Antibody Fv against the LagD peptide-processing domain: going through the interface one change at a time

The surface covered here is a mixed one on LagD, the lactococcin G processing and transport ATP-binding protein (the sequence may be only one domain of it). Greasy side chains sit among several acidic ones, spread over helices, strands and the loops between them. LagD belongs to a family of bacterial transporters that trim and export small antimicrobial peptides. All structures and outcomes below come from a computational model; they are plausible predictions that nobody has tested at the bench.

Target (LagD): MSFFPHYLQLDSMDCGPSCLRMIAKYYGRSYALQTLRDLSFITREGVSMLGISDAAESIGIHTQGVRITLEQLVNDILLPCILHYNQNHFVVFYKIKGKSSRVQKLLGKANSDSHFSTLNFQFFIADPAGQKYVMDLQLSTIRQVLKMF
Starting antibody, VH then VL: VH: QVQLVQSGAEVKETGESLNISCKVSGNDATKQWISWVRQMPGNGLEWMGRIFPLYSIANYRPSFQGHVTISADKSTSTAYLQWRSLKASDTAMYYCARETFLYVTIEIPKRVLDIWGQGTMVTVSS VL: EIVMTQSPLTLPVTPGAPASISCRSSQSLVGFYGAQLLDWYLQKPGQSPQLLIYLASNRFSGVPDRFSGSGSGTDFTLKISRVEAEDVGVYYCMQFTKRADFGQGTRLEIK

Folding the sequences together gives this model.
């Protein structure tokens, strides 16, 4: 079982502050959700990536917002990080494992019908709207990511 | 609606301590990020740091960390800028300013300093 | 730290003439969704600073139409279409992401 803190959001607008709450707890600091709401300038429509970044910086977590592919995330990003999962939702990536598809060499048509599958990674997600889960995601997918230090 | 009123001018000598204040009034007065900005004689503006009075969370420009203390009293909605031992180079005008977000769209907020105190002149003689 | 460099540092202007102030940042100020994270402030003689322009080109409430901002990335410009006597003061560009960094200021003077 992966050991990463999990907090459920109270409302749909709270996903950003809830992600930050989980990351702060991972780094050994406990914050009430209302404190992180106040620091992130939450509105009825939720929180921007900038608001989450401001709140994190104010409590001593350095951040950098980037727009990258998941391949770049696997190669270049320290975990945990916050991902803009859908247009209106944020989740925490806290662990990544490589997952190899069975690889078969494609030879000339007379020799083999073997086919290569793309190498996939398992992304371990702490989702404030639900439970922790694992997803296989396409490496070419571009996401907005908030790096956390 | 929000107003920032600073304490009066100070004339001090090197080595003395000093505490200047910025009282925040208006709705949600303790839930306002308050910045301190220094302006040395004949020079431009320098951001020193900020505080969120409700939680006493302060952030500093690294060059000012350890040289000044930024604090607040949430019961009076007052932010403070404090020196333990003044230097002649601390002679300056000091402003407090309220941080707010302005929006072009809900996805593009911009943090600005929209309301400023009147300033506190600090003069430090040797 | 992001270094903000203004030019000119002193700008004498004939009343009614246009004025242009340049600001260059040591790092790109492009944020999410292409936002240009650059603001302009004015400090009139004997007064506290006041916000003029935010997000490179948006006038703050009460700022006259003769003020306009433009630019992208690292290069930004503040323009005043016709300078009036009340426009005298020091103009600062500023970025405010984690920490605020001001330019060194441009003193606008009437000839």
């Amino acid at each position: 079982m992966s050991f990463f803190p999990h907090y459920l959001q109270l409302d749909s607008m709270d996903c950003g502050p809830s992600c930050l709450r989980m990351i702060a707890k991972y780094y050994g600091r406990s914050y009430a959700l209302q404190t992180l709401r106040d620091l992130s300038f939450i509105t009825r429509e939720g929180v921007s990536m900038l608001g989450i970044s401001d709140a994190a910086e104010s409590i001593g977590i350095h951040t950098q917002g980037v727009r990258i592919t998941l391949e770049q995330l696997v190669n270049d990003i320290l975990l945990p990080c916050i991902l803009h999962y859908n247009q209106n939702h944020f989740v925490v990536f806290y662990k990544i494992k490589g997952k190899s598809s069975r690889v078969q060499k494609l030879l000339g048509k007379a020799n083999s019908d073997s086919h290569f599958s793309t190498l996939n990674f398992q992304f371990f997600i702490a989702d404030p709207a639900g439970q922790k889960y694992v997803m296989d995601l396409q490496l070419s997918t571009i996401r907005q990511v908030l790096k956390m230090f | 609606q929000v107003q920032l009123v600073q304490s009066g001018a100070e004339v001090k000598e090197t080595g003395e301590s000093l505490n200047i204040s910025c009282k925040v009034s208006g709705n949600d007065a303790t839930k306002q990020w308050i910045s301190w900005v220094r302006q040395m004689p004949g020079n431009g503006l320098e951001w020193m740091g900020r505080i969120f009075p409700l939680y006493s969370i302060a952030n500093y420009r690294p060059s000012f960390q350890g040289h000044v203390t930024i604090s607040a009293d949430k019961s009076t909605s007052t932010a403070y800028l404090q020196w333990r031992s003044l230097k002649a180079s601390d002679t300056a005008m000091y402003y407090c300013a309220r941080e707010t977000f302005l929006y072009v769209t809900i996805e593009i907020p911009k943090r600005v300093l929209d309301i400023w105190g009147q300033g506190t002149m600090v003069t430090v003689s040797s | 730290e992001i270094v903000m460099t203004q030019s000119p540092l002193t700008l004498p202007v004939t009343p009614g003439a246009p004025a242009s102030i340049s600001c260059r940042s040591s790092q790109s100020l492009v944020g999410f969704y292409g936002a240009q994270l650059l603001d302009w402030y004015l400090q009139k003689p004997g007064q506290s600073p006041q916000l003029l322009i935010y997000l490179a080109s948006n006038r703050f409430s009460g700022v006259p139409d003769r003020f306009s901002g433009s630019g992208s990335g690292t290069d930004f410009t503040l323009k005043i279409s016709r300078v009036e006597a009340e426009d005298v003061g020091v103009y600062y560009c500023m970025q405010f992401t984690k920490r605020a960094d001001f330019g060194q200021g441009t003193r606008l003077e009437i000839k």

Residues are numbered straight along each chain, not by an antibody scheme. In the starting model, VH did most of the work. Its Lys31 and Tyr55 met target Asp38, its Trp33, Phe52 and Ile57 lay against target Leu39, and its Arg111 formed a salt bridge with target Asp54. VL added Phe32, against target Met49 and Gly65, and Lys98, paired with target Glu57. Each mutant below was compared with the template, meaning the best design at that point.

Binding was evaluated for VH F52L, which was predicted to hurt binding by a large margin. Phe52, in CDR-H2, had covered target Asp38 and Leu39. The model could not place Leu52 reliably, so there are no new contacts to compare. My inference is that the smaller, non-aromatic side chain filled this spot less well. The template kept Phe52.

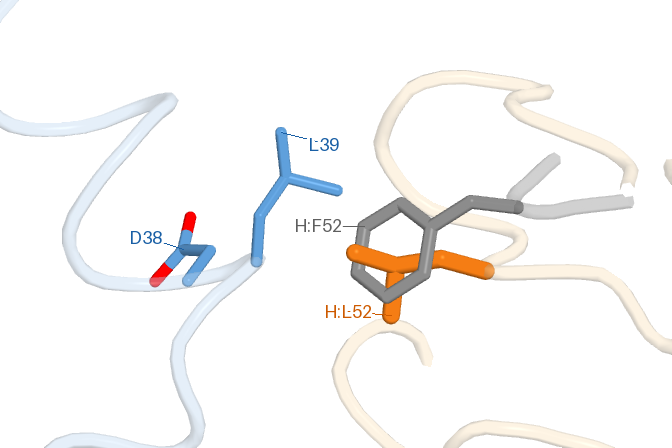
VH F52L in close-up, with the old side chain in gray, the new one in orange, and target residues Asp38 and Leu39 in blue. Dashes in these pictures mark polar contacts in a single prediction; a bond that most other predictions lack is treated as absent in the text.

The VH R111N variant's affinity for the target was estimated to be lower than that of the template. Arg111, in CDR-H3, had held a salt bridge with target Asp54. Asparagine carries no charge and cannot replace that pairing, which probably explains the loss, though the pose of the mutant was uncertain. Arg111 stayed.

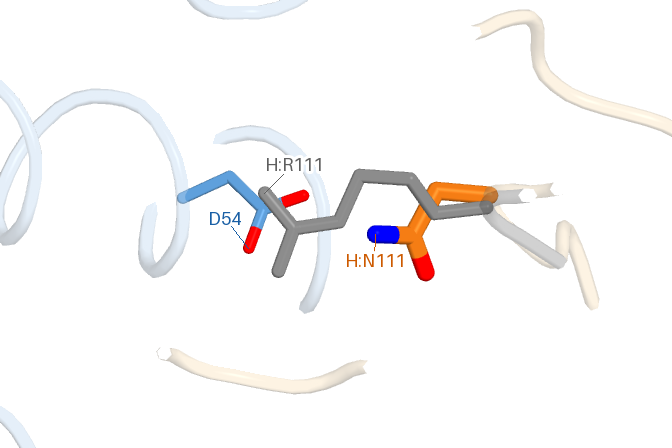
VH R111N in close-up, with target residue Asp54.

VH F101K, within the binding region, was predicted to disfavor binding to the target. Phe101, also in CDR-H3, had rested on target Phe41, one aromatic ring against another. Lysine swaps that ring for a flexible charged chain, likely a poor match for Phe41. The model gave no dependable position for it, and Phe101 was retained.

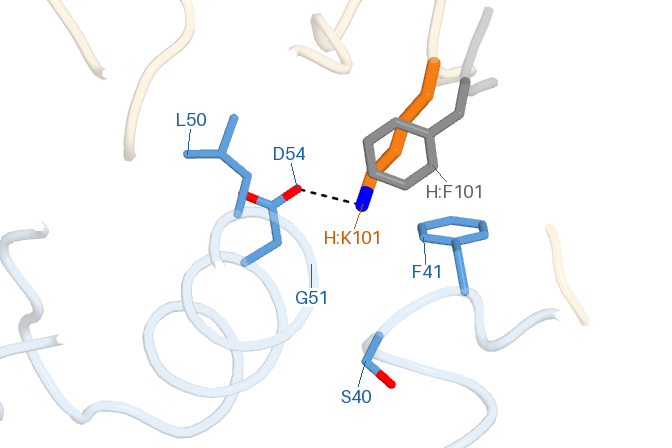
VH F101K in close-up, with target residues Ser40, Phe41, Leu50, Gly51 and Asp54.

With VL A100P in place, the target was predicted to be engaged better than by the template. Residue 100 is in CDR-L3 and had no lasting target contact as either alanine or proline. The one gain seen was elsewhere: VH Arg111 now packed against target Asp54 as well as pairing with its charge. Proline is more rigid than alanine, but the contacts don't show how it would have caused this. A100P was carried forward into the template.

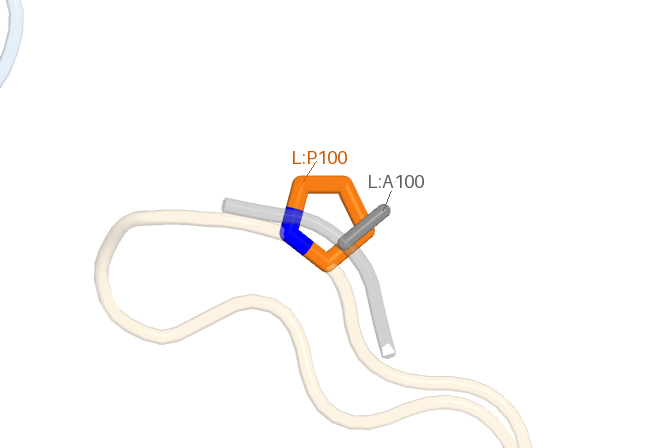
VL A100P in close-up, with no target residue near enough to be drawn.

Binding was evaluated for VH N59Y, which was predicted to hurt binding severely. Asn59, in CDR-H2, had lain against target Ser58 and hydrogen-bonded to its backbone. Tyrosine is much bulkier, and probably did not fit where the small polar side chain had been. No trustworthy pose came out for the mutant, and the template still had Asn59.

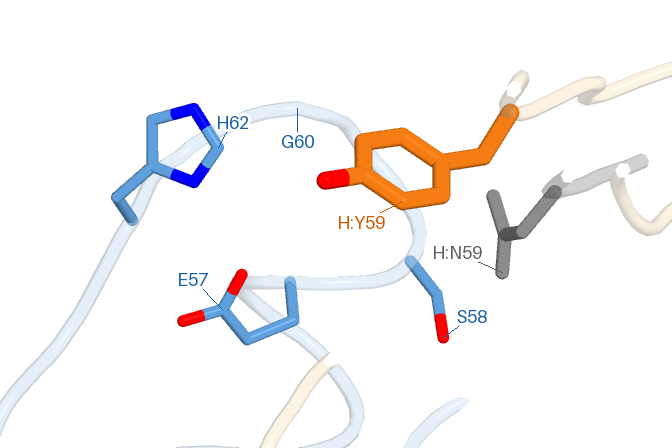
VH N59Y in close-up, with target residues Glu57, Ser58, Gly60 and His62.

The VH P53I variant's affinity for the target was estimated to be close to that of the template. Pro53 is in CDR-H2, next door to Phe52, yet it had no steady contact with the target, and neither did Ile53. With nothing lost or gained there, a flat result makes sense. The change was not kept.

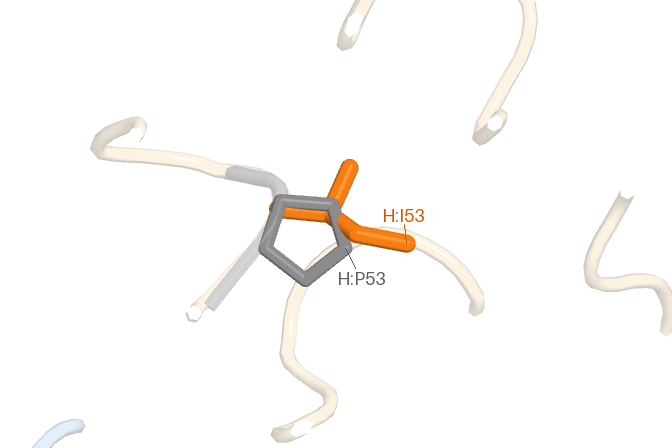
VH P53I in close-up, with no target residue near enough to be drawn.

VH I57Y, within the binding region, was predicted to disfavor binding strongly. Ile57, in CDR-H2, had sat against target Leu39 and Ser58, a compact greasy side chain on a partly greasy patch. Tyrosine is larger and carries a polar hydroxyl, so crowding is a likely reason. The model could not settle on a pose for Tyr57, and Ile57 remained.

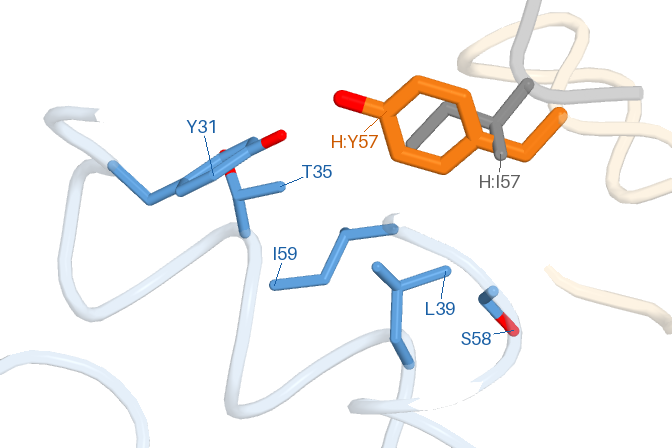
VH I57Y in close-up, with target residues Tyr31, Thr35, Leu39, Ser58 and Ile59.

With VH R50T in place, the target was predicted to be engaged far worse than by the template. Arg50, in CDR-H2, had made a salt bridge with target Asp54, the same acidic residue that Arg111 meets. Threonine is short and uncharged, so that pairing could not survive, which probably accounts for much of the drop. The mutant's own pose was not reliable. Arg50 stayed in the template.

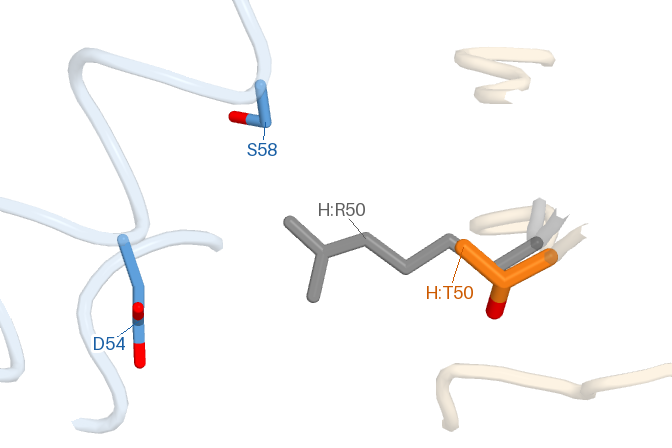
VH R50T in close-up, with target residues Asp54 and Ser58.

Binding was evaluated for VH L113F, which was predicted to help binding. Residue 113 is near the end of CDR-H3 and had no steady target contact before or after the change. Phenylalanine is larger and aromatic, but nothing in the contacts explains the benefit. L113F joined A100P in the template.

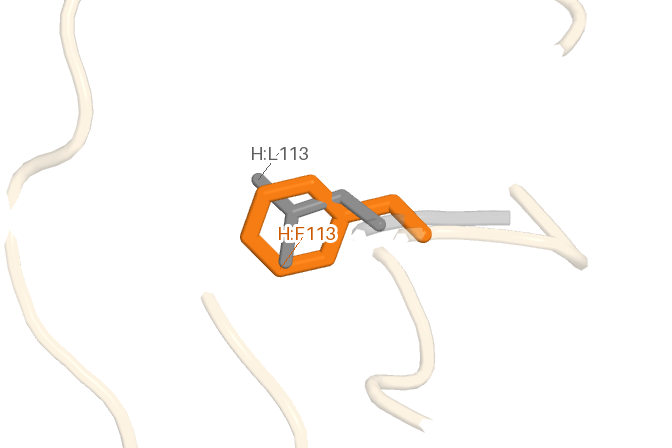
VH L113F in close-up, with no target residue near enough to be drawn.

The VH E107S variant's affinity for the target was estimated to be about equal to that of the template. Glu107, in CDR-H3, had packed against target His84. The shorter Ser107 managed only a glancing contact with His84 and Gln87. Since losing most of that contact cost little, the glutamate was probably contributing little. The template kept Glu107.

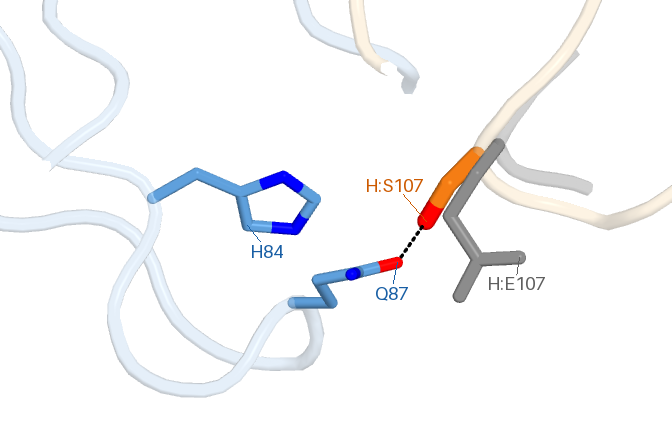
VH E107S in close-up, with target residues His84 and Gln87.

VH Y103M, within the binding region, was predicted to disfavor binding to the target. Tyr103, in CDR-H3, had only lightly touched target Phe41 and Thr43, and Met103 held no steady contact at all. Other contacts went too: VH Phe101 with target Gly51, VH Arg111 with target Leu50, and VL Tyr33 with target Gln144. Those wider losses fit the poorer result, though the model doesn't show how the change led to them. Tyr103 was retained.

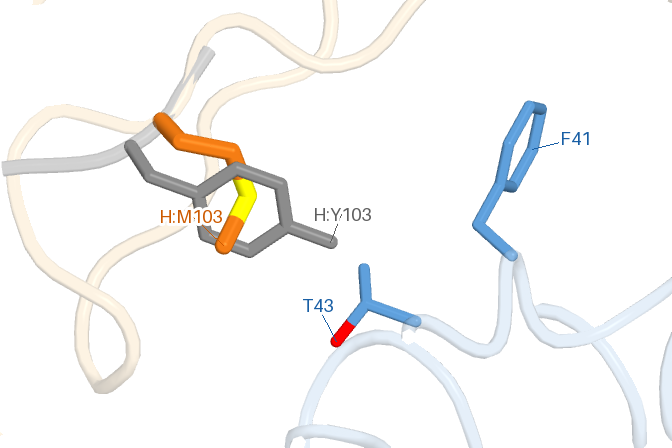
VH Y103M in close-up, with target residues Phe41 and Thr43.

With VH K110A in place, the target was predicted to be engaged better than by the template. Lys110, in CDR-H3, had made no steady contact, and neither did Ala110. Nearby, however, VH Glu99 came to pack against target Phe41, and VH Tyr103 gained a hydrogen bond to the backbone of Phe41. Those gains fit the improvement, but why removing the lysine produced them is not clear. K110A was carried forward, alongside A100P and L113F.

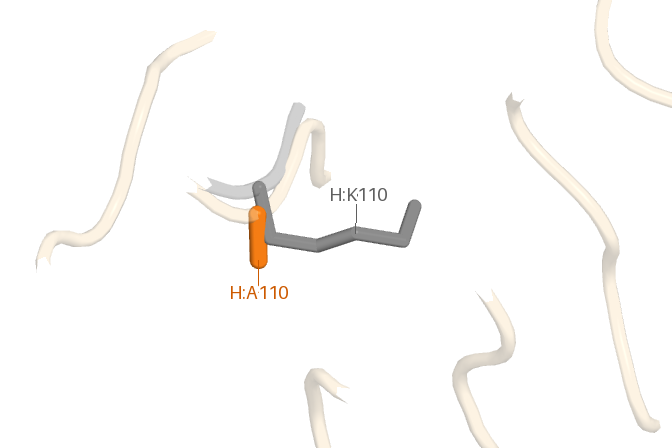
VH K110A in close-up, with no target residue near enough to be drawn.

Binding was evaluated for VL F32R, which was predicted to hurt binding. Phe32, in CDR-L1, had by now covered target Met49, Leu50 and Gly65. Arg32 still touched Met49 and gained a hydrogen bond to target Gln144, but it lost Leu50 and Gly65, and neighboring VL Tyr33 lost its contacts with target Gln87 and Gln144. A charged side chain is likely a weaker match for this mostly greasy patch, and the new hydrogen bond did not make up for it. Phe32 stayed.

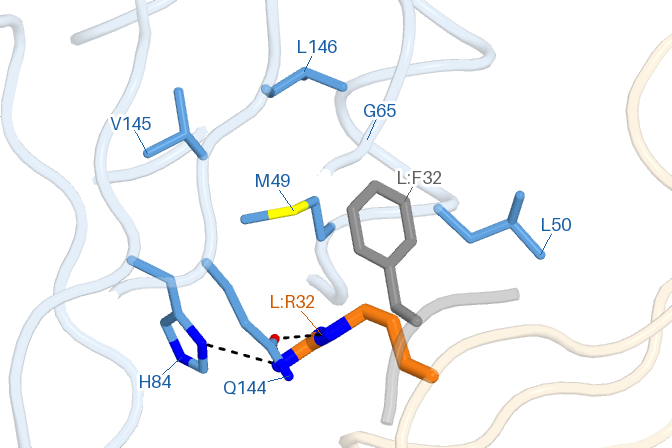
VL F32R in close-up, with target residues Met49, Leu50, Gly65, His84, Gln144, Val145 and Leu146.

The VH Y103I variant's affinity for the target was estimated to be much the same as that of the template. Tyr103 now had its hydrogen bond to the backbone of Phe41 and a contact with Thr43, and Ile103 kept neither. VL Tyr33 also let go of target Gln87, while VL Phe32 picked up target Leu146. The gain may have offset some of the losses, but the contacts don't settle it. The change was not adopted.

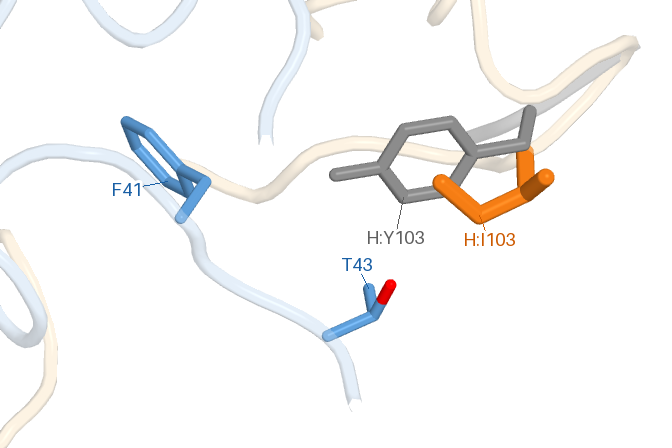
VH Y103I in close-up, with target residues Phe41 and Thr43.

The best design was therefore the starting antibody with VL A100P, VH L113F and VH K110A. It was predicted to be far better than the start, with a confidently modelled interface.

Final antibody, VH then VL: VH: QVQLVQSGAEVKETGESLNISCKVSGNDATKQWISWVRQMPGNGLEWMGRIFPLYSIANYRPSFQGHVTISADKSTSTAYLQWRSLKASDTAMYYCARETFLYVTIEIPARVFDIWGQGTMVTVSS VL: EIVMTQSPLTLPVTPGAPASISCRSSQSLVGFYGAQLLDWYLQKPGQSPQLLIYLASNRFSGVPDRFSGSGSGTDFTLKISRVEAEDVGVYYCMQFTKRPDFGQGTRLEIK

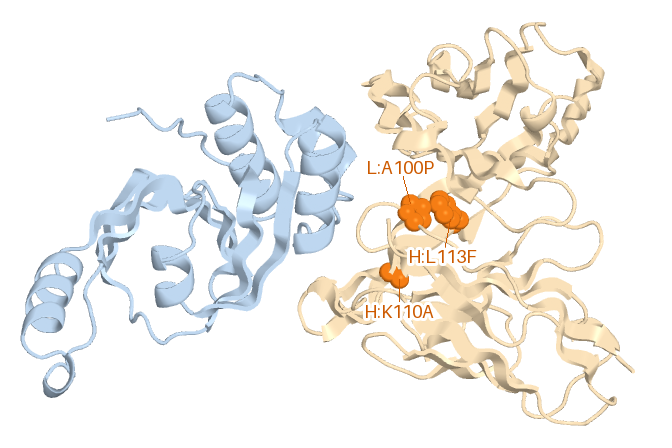
The whole final complex, with the target in pale blue, the binder in pale orange, and the side chains that differ from the start as orange spheres.

As for what this target wants from a binder, the predictions favor positive charge facing target Asp54: VH Arg50 and Arg111 both supplied it, and neutral replacements at either position were costly. Around target Leu39 and Ser58 they favor a close fit, with an aromatic Phe52, a compact Ile57 and a small polar Asn59; leucine at 52 and tyrosine at 57 or 59 all did badly. Phe101 against target Phe41, and VL Phe32 against the Met49 and Leu50 patch, look best left aromatic, since a positively charged side chain was unfavorable at each. VH 103 is less clear: methionine hurt and isoleucine did not, but they were tried in different templates, so the tyrosine's hydrogen bond may not be essential. VH Lys31, Trp33 and Tyr55 and VL Lys98 also make contacts in the model, but none was varied, so their importance is only presumed. Finally, all three changes that were kept lie at positions without steady target contact, so such sites are worth trying, although P53I shows that they don't always pay off.